# Editing a minibinder against a TetR family regulator

The target is a TetR family transcriptional regulator from Actinomycetes.

Target sequence: MPGTIRKAQAAETEAALKTAAVRVFDRQGYLNTKITDITAEAGRSAGSFYNHFKSKQELLESLLADLLEAGDQDVLTSADHSADLRDRAAIRWHVAQYWGFFRAHRTVLIALRQAALVDQRFADRAAELLEPDVHHFADHLAHCERPEATALAVAGLCQQFAHSKLVEEQPLLAELTDDDAIDLLTDMIDRGING

Starting binder: MFLSDFFSEFFDGDEDSDRFRRLLRKLIVNLLKLSRKGVVNAEEIREEIREILEEMEEIMERNPKLREKYEEEVKRHRFGRLLREFYENE

Computed backbone of the complex, before any changes:
């Protein structure tokens, strides 16, 4: 019984630190965030932080794991989605789900991008966490010459375009609706993987 | 990353398969946490992994198809190596 209460209290503190981190990342950016900024926002001590994470990078890895679970749930709630990427409608479904996911989680996705640019150890660990997802996506691209590389290229296309449209607000993209952006990406991917 | 169907392939529209898929994601996360040098609270992470593996085993005892798929995927992916290392250090 004591161990169960301690486990629940530790989980509560961990969640509070992660929530605070997202608020601080949104306010001042991941790269400009110090651990003391996070603990002040959470109303917790620096010692409390270090009981859960050795660094803000470890906290961000935990946020990535949360994102992946959220993405898993989004996939499971669609009764009509198809995994057959020879079918444009299936491609469009996946692009549209990614687009909505990006809008819902942009602060953490921006932080992940920033962390990976300046910290190769973080980038490597994030790739390890995503490895089953990349391989599974590549299985649906077995008709392509280089399925794993194609999976990463498709992901990169979607990620960068969403960033350009939704974060940078590039003037050249200003008149595109979400449906326009989704259809543009879908058509590019369909032609790229299905010829 | 693109939303993956990997974990949904463990889903057969029932509670057991849905729970198994969530446990598998948590297992992979915890195995990666444990693999870090100087990991904080390593014993707490090991206990979490034991609890996850126990529940996964209970589900697989009721679901031979999930066991077959799980064993195949363990051979295929890097987390399978981490899982073997976990057992060796128990």
């Amino acid at each position: 019984m004591p161990g169960t209460i301690r486990k629940a209290q530790a989980a509560e503190t961990e969640a509070a630190l992660k929530t605070a981190a997202v608020r601080v990342f949104d306010r001042q950016g991941y790269l400009n965030t110090k651990i003391t900024d996070i603990t002040a926002e959470a109303g917790r001590s620096a010692g409390s932080f270090y009981n859960h994470f050795k660094s803000k990078q470890e906290l961000l890895e935990s946020l990535l794991a949360d994102l992946l679970e959220a993405g898993d749930q989004d996939v499971l709630t669609s009764a009509d989605h198809s995994a057959d990427l020879r079918d444009r409608a299936a491609i469009r479904w996946h692009v549209a789900q990614y687009w909505g996911f990006f809008r819902a989680h942009r602060t953490v996705l921006i932080a992940l991008r920033q962390a990976a640019l300046v910290d190769q150890r973080f980038a490597d660990r994030a790739a390890e966490l995503l490895e089953p997802d990349v391989h599974h996506f590549a299985d649906h691209l077995a008709h392509c010459e280089r399925p794993e590389a194609t999976a990463l290229a498709v992901a990169g296309l979607c990620q960068q375009f969403a960033h350009s449209k939704l974060v940078e607000e590039q003037p050249l993209l200003a008149e595109l609706t979400d449906d326009d952006a989704i259809d543009l990406l879908t058509d590019m991917i369909d032609r790229g993987i299905n010829g | 990353m693109f939303l993956s169907d990997f974990f949904s392939e463990f889903f057969d529209g029932d509670e057991d398969s849905d729970r198994f898929r969530r446990l598998l994601r948590k297992l992979i996360v915890n195995l990666l946490k444990l693999s870090r040098k100087g990991v904080v609270n390593a014993e707490e992470i090991r206990e979490e992994i034991r609890e996850i593996l126990e529940e996964m085993e209970e589900i697989m005892e009721r679901n031979p198809k999930l066991r077959e798929k799980y064993e195949e995927e363990v051979k295929r992916h890097r987390f399978g190596r981490l899982l073997r290392e976990f057992y060796e250090n128990e």

Every structure and binding outcome here comes from prediction rather than measurement.

## V39L, E51K, R76Y

The starting binder is the first reference. Its Glu51 and Arg76 form salt bridges with target Lys7 and Asp139 respectively; its Val39 has no steady partner. Should this candidate bind worse?

Result: Yes, far worse in prediction, with no reliable pose. The lost charge pairs may be responsible.

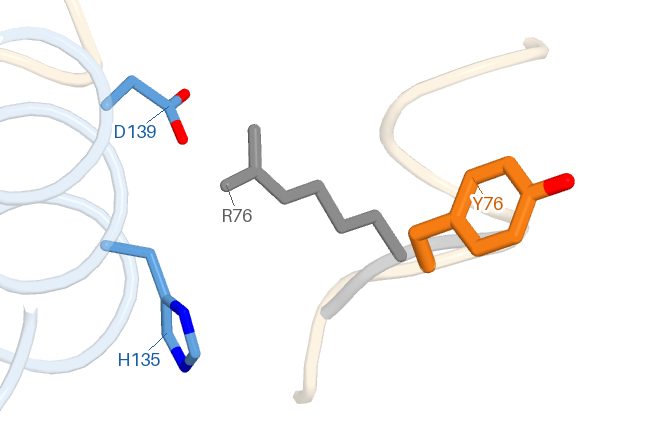
R76Y overlaid on the reference pose near target His135 and Asp139, with the old side chain gray, the new orange and target residues blue. These views use one predicted model apiece and draw its polar contacts as dashes; the discussion ignores those that don't recur across predictions.

## L3F, S4N, F7P

Binder Leu3 grazes target His94, Ser4 hydrogen-bonds to target Asp133, and Phe7 rests against target Asp72. Do these edits weaken binding?

Result: Yes, predicted binding falls sharply, and placement is uncertain. Proline may disrupt the first helix, though its effect is not isolated.

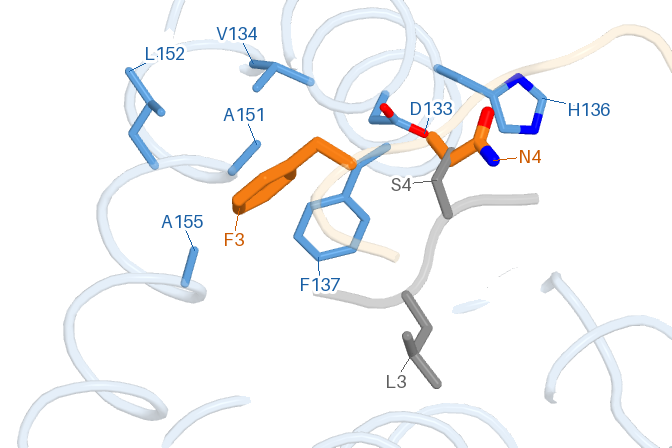
L3F and S4N overlaid on the reference pose near target Asp133 and Phe137.

## F2V, R25Q, E48K, H77S

Binder Phe2 nestles against target Tyr98, Phe137 and Cys158, while Arg25 pairs with target Asp72 and Asp133. Binder Glu48 skims target Lys7, and His77 meets target Pro132 and His135. What happens to the complex's strength?

Result: It is predicted to drop greatly, leaving no dependable pose. Lost aromatic packing and salt bridges are plausible causes.

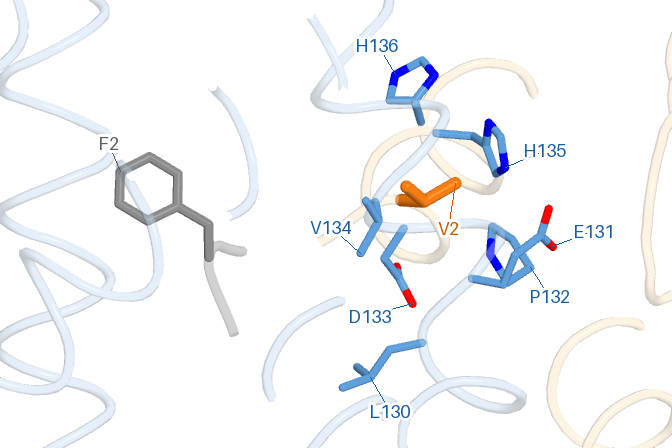
F2V overlaid on the reference pose near target Leu130 through His136.

## F6E

Binder Phe6 lies against target Pro132 and His136. Does this candidate bind better or worse?

Result: Far worse, by prediction, and it cannot be placed reliably. This lone edit suggests the patch favors a ring over a carboxylate.

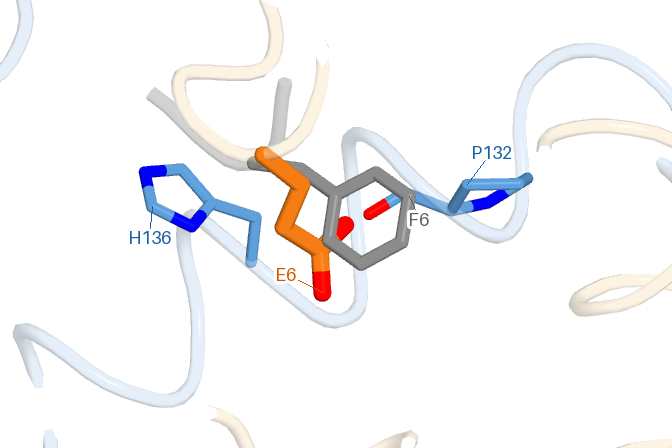
F6E beside target Pro132 and His136.

## M1Y, V40I, R78Y

Binder Met1 brushes target Tyr98, Val40 contacts target Lys54, and Arg78 grazes target Glu128 and Glu131. Are these edits an upgrade?

Result: No, a predicted downgrade, with an uncertain pose. These modest contacts do not explain the loss.

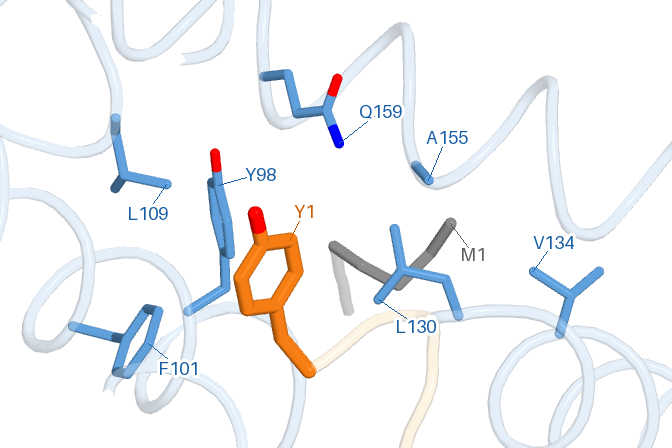
M1Y overlaid on the reference pose near target Tyr98, Phe101 and Leu109.

## S4N, F11D, L32G, K33R

Binder Ser4 hydrogen-bonds to target Asp133, Phe11 touches target Leu76, Leu32 meets target Glu128 and Leu129, and Lys33 skims target Arg125. Should this candidate bind worse than the reference?

Result: Yes, much worse in the model, without a credible pose. Removing hydrophobic side chains probably costs packing, and glycine may loosen the second helix.

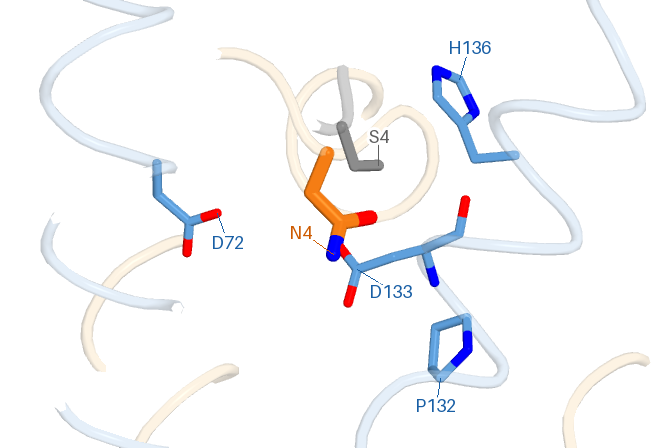
S4N overlaid on the reference pose near target Asp133 and His136.

## L3F, F11Y, R76K

Binder Leu3 just reaches target His94, Phe11 leans on target Leu76, and Arg76 pairs with target Asp139. Do these edits weaken binding?

Result: No, they strengthen predicted binding, and this candidate becomes the reference. Binder Phe3 fits against target His94, Phe137 and Val154. Tyr11 and Lys76 keep the old partners, with Lys76 adding target His135. Phe3 may fill a largely hydrophobic site better, but the edits share the credit.

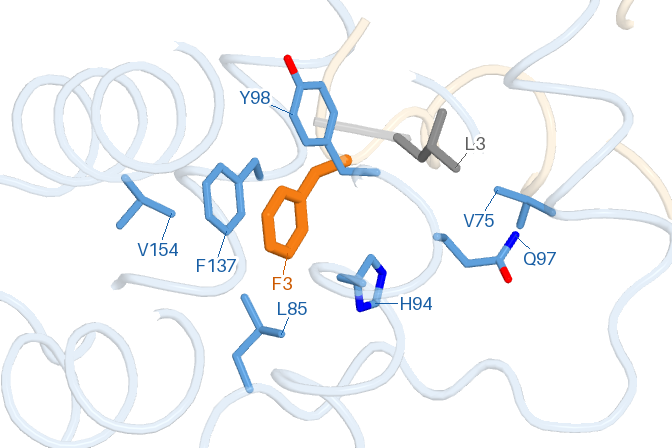
L3F among target His94, Phe137 and Val154.

## K33R

Binder Lys33, in the second helix, has no lasting target contact. What does arginine do to the complex's strength?

Result: Nothing notable is predicted, so the reference stays. Arg33 only brushes target Arg125, suggesting a peripheral position.

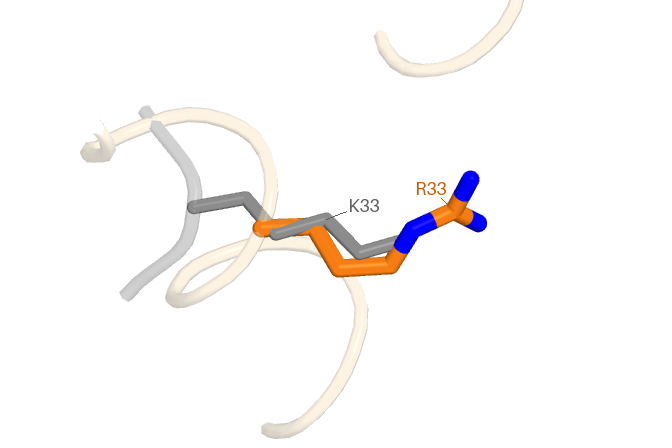
K33R, with no target residue close enough to draw.

## Y11W

Binder Tyr11 sits in a loop against target Leu76. Does the tryptophan candidate bind the target better or worse than the reference?

Result: Worse; predicted binding drops. Trp11 still touches target Leu76, but binder Ser8 loses contact with target Val75 and Leu76. The larger ring may displace its neighbors.

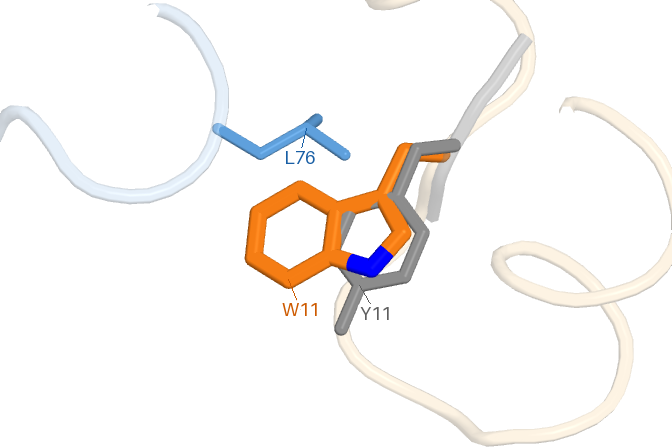
Y11W beside target Leu76.

## F3Y, E9D, R21K

Binder Phe3 contacts target His94, Phe137 and Val154; Glu9 hydrogen-bonds to target His136; and Arg21 engages target Glu69, Gln73 and Leu76. Is this candidate an upgrade?

Result: No, a large predicted downgrade. Tyr3 moves to target Leu130, Asp133, Val134 and Ala155. Binder Asp9 and Lys21 keep their packing but lose their polar bonds. The hydroxyl may suit the original site poorly, and the shorter side chains may lack reach.

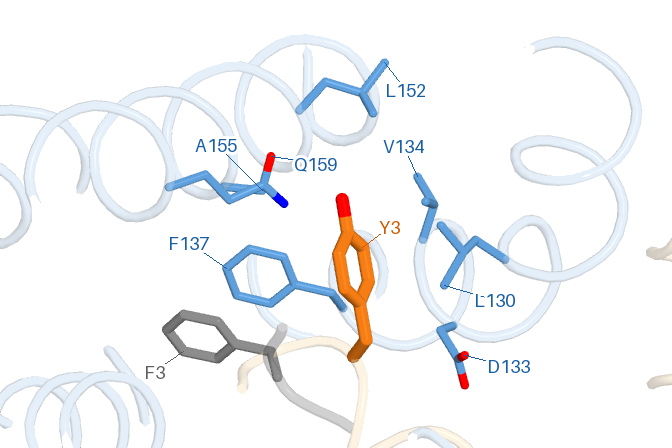
F3Y near target Leu130, Asp133, Val134 and Ala155.

## L32W

Binder Leu32, in the second helix, rests on target Glu128 and Leu129. Should this candidate bind worse?

Result: No, it is expected to bind better and becomes the reference. Trp32 lies against target Glu61, Arg125 and Leu129, and hydrogen-bonds to the Arg125 backbone. Binder Ser35 also gains a hydrogen bond to that arginine. The indole probably helps by combining a broad surface with a hydrogen-bond donor.

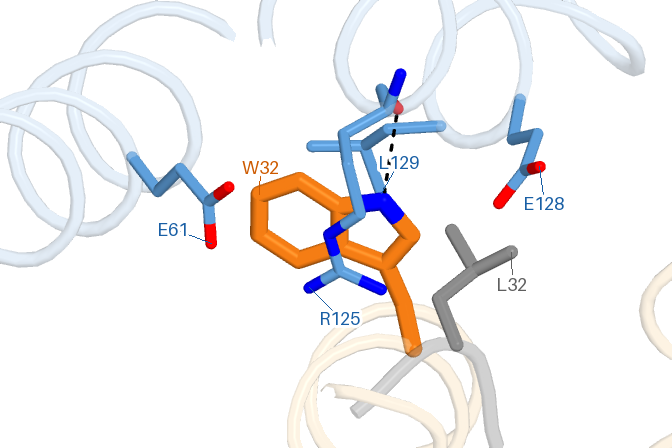
L32W among target Glu61, Arg125, Glu128 and Leu129.

## Y11I, R21L, W32K

Binder Tyr11 and Arg21 touch target Leu76, Arg21 hydrogen-bonds to target Gln73, and Trp32 covers target Glu61, Arg125 and Leu129. Do these edits weaken binding?

Result: Yes, severely in prediction, leaving the pose unresolved. Among the possible causes, Lys32 replaces a ring with positive charge near target Arg125.

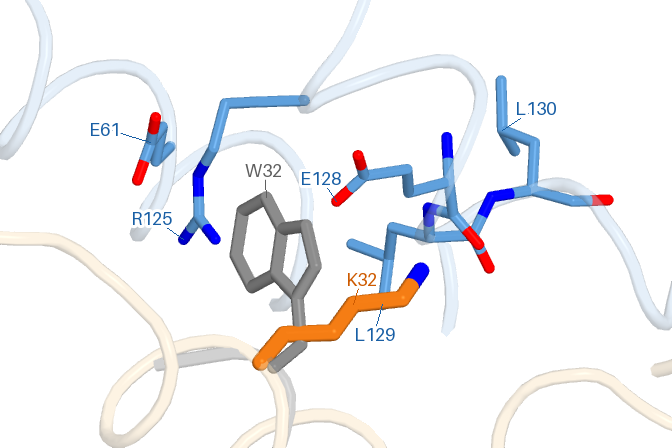
W32K overlaid on the reference pose near target Glu61, Arg125 and Leu129.

## D5H, F6Y, S35Y

Binder Asp5 hydrogen-bonds to target His136 and His140, and Ser35 to target Arg125. Binder Phe6 meets target Pro132 and His136. How does the complex's strength respond?

Result: Computed strength falls steeply. His5 touches target Val75 instead, Tyr6 keeps the same partners, and Tyr35 has no steady contact. The lost hydrogen bonds offer a likely explanation.

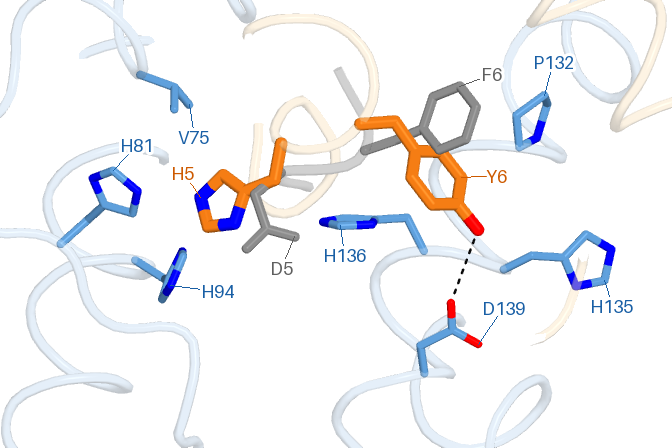
D5H and F6Y near target Val75, Pro132 and His136.

## F2N, K26Y, W32H

Binder Phe2 sits among target Tyr98, Phe137, Val154, Ala155 and Cys158. Binder Lys26 pairs with target Glu69, and Trp32 holds target Arg125 and its neighbors. Does this candidate bind better or worse?

Result: Far worse in the model, and the pose shifts. Asn2 only grazes target Gly71 and Phe101, Tyr26 meets target Glu61 and Leu129, and His32 moves to target His135. Losing both large rings may unmoor the binder.

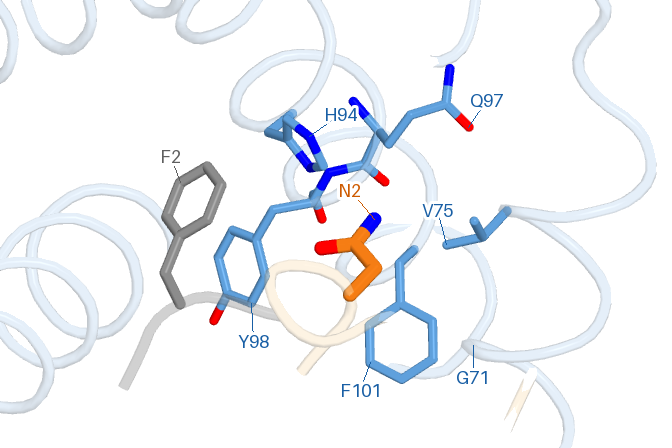
F2N near target Gly71 and Phe101, with the old binder overlaid on the new pose.

## M1F, S4N, V74A, K76R

In the reference, binder Met1 contacts target Leu67, Leu68, Phe101 and Leu130, and Ser4 hydrogen-bonds to target Asp133. Binder Val74 has no steady partner, and Lys76 now only skims target Glu131 and His135. Is this candidate an upgrade?

Result: Yes, a predicted upgrade, and it becomes the reference. Phe1 settles among target Leu64, Tyr98, Phe101, Leu109 and Leu112. Asn4 touches target Gly71, Ala74 stays unengaged, and Arg76 restores the salt bridge to target Asp139. Aromatic packing and charge pairing may both help, but neither is isolated.

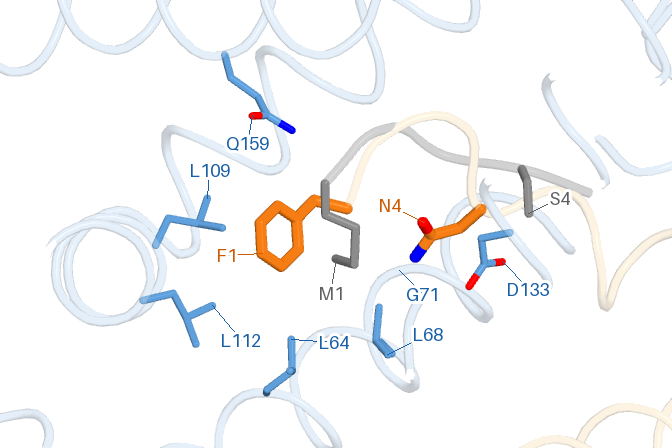
M1F and S4N near target Leu64, Gly71, Leu109 and Leu112.

## F3G, N4D, F7D, N41E

Binder Phe3 contacts target Leu85, His94 and Phe137, Asn4 touches target Gly71, and Phe7 meets target Asp72. Binder Asn41 hydrogen-bonds to the backbone of target Asn51. Should this candidate bind worse?

Result: Yes, far worse by prediction, with no trustworthy pose. The missing rings probably cost packing, and target Asp72 and Asp133 may repel the new aspartates.

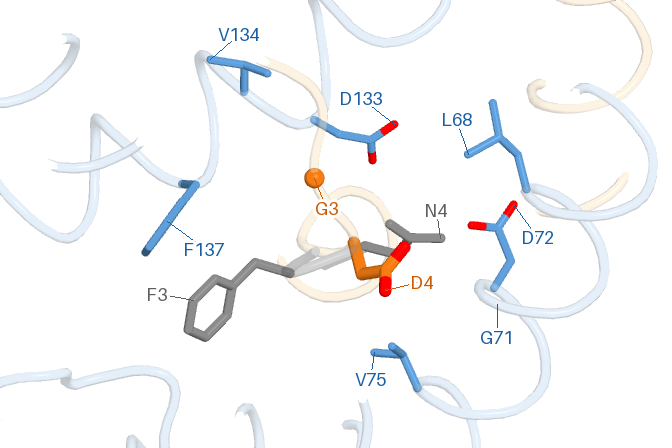
F3G and N4D overlaid on the reference pose near target Asp72, Asp133 and Phe137.

## F3M

Binder Phe3, in the N-terminal loop, lies against target Leu85, His94 and Phe137. Does methionine weaken binding?

Result: No, predicted binding looks about the same, and the reference stays. Met3 finds target Leu68 and Phe101, while binder Phe1 loses target Leu64, Leu109 and Leu112. The loop appears to trade one hydrophobic arrangement for another.

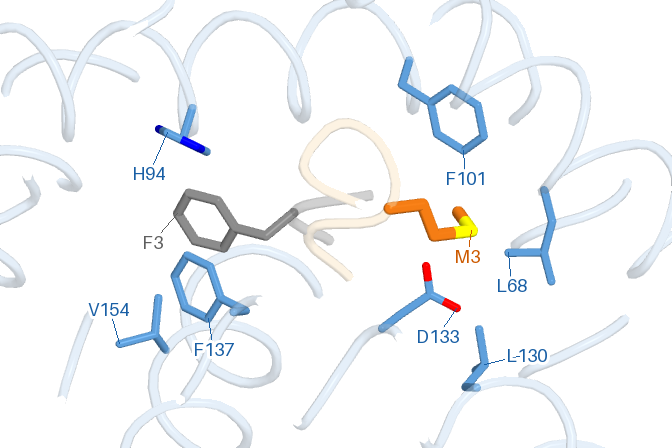
F3M near target Leu68, His94, Phe101 and Phe137.

## What this target wants from a binder

The best design carries M1F, L3F, S4N, F11Y, L32W and V74A, with position 76 back to arginine. It is predicted to bind far better than the start, with a confidently modelled interface.

Final binder: FFFNDFFSEFYDGDEDSDRFRRLLRKLIVNLWKLSRKGVVNAEEIREEIREILEEMEEIMERNPKLREKYEEEAKRHRFGRLLREFYENE

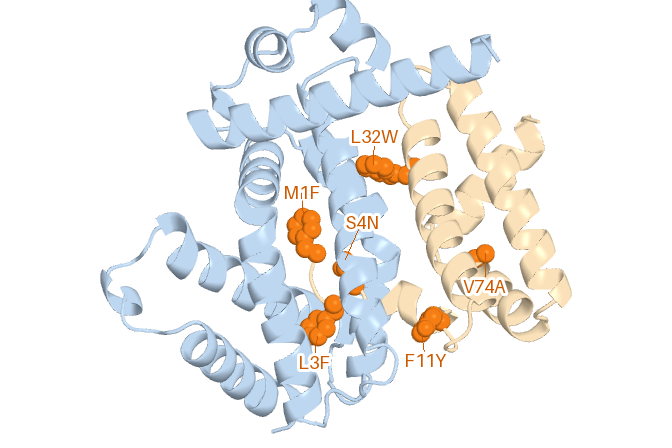
The final complex, with the target pale blue, the binder pale orange and side chains that differ from the start as orange spheres.

The predictions favor large hydrophobic side chains at binder positions 1 to 3, facing the target surface around Tyr98, Phe101 and Phe137. Phenylalanine serves at each, and methionine does about as well at position 3. They also favor binder Phe6 against target Pro132 and His136, and Trp32 beside target Arg125, the only gain traced to a single edit. At binder position 11, tyrosine fares better than tryptophan.

Around these rings, the model pairs positive binder residues with target acids: Arg25 with Asp72 and Asp133, Lys26 with Glu69, Arg36 with Glu58 and Glu61, and Arg76 with Asp139. None of these pairs is tested alone.

The predictions argue directly against glutamate at binder position 6. Less directly, through combined edits, they disfavor replacing the interface rings with small or charged residues, putting tyrosine at position 1 or 3, and placing proline or glycine in the contacting helices.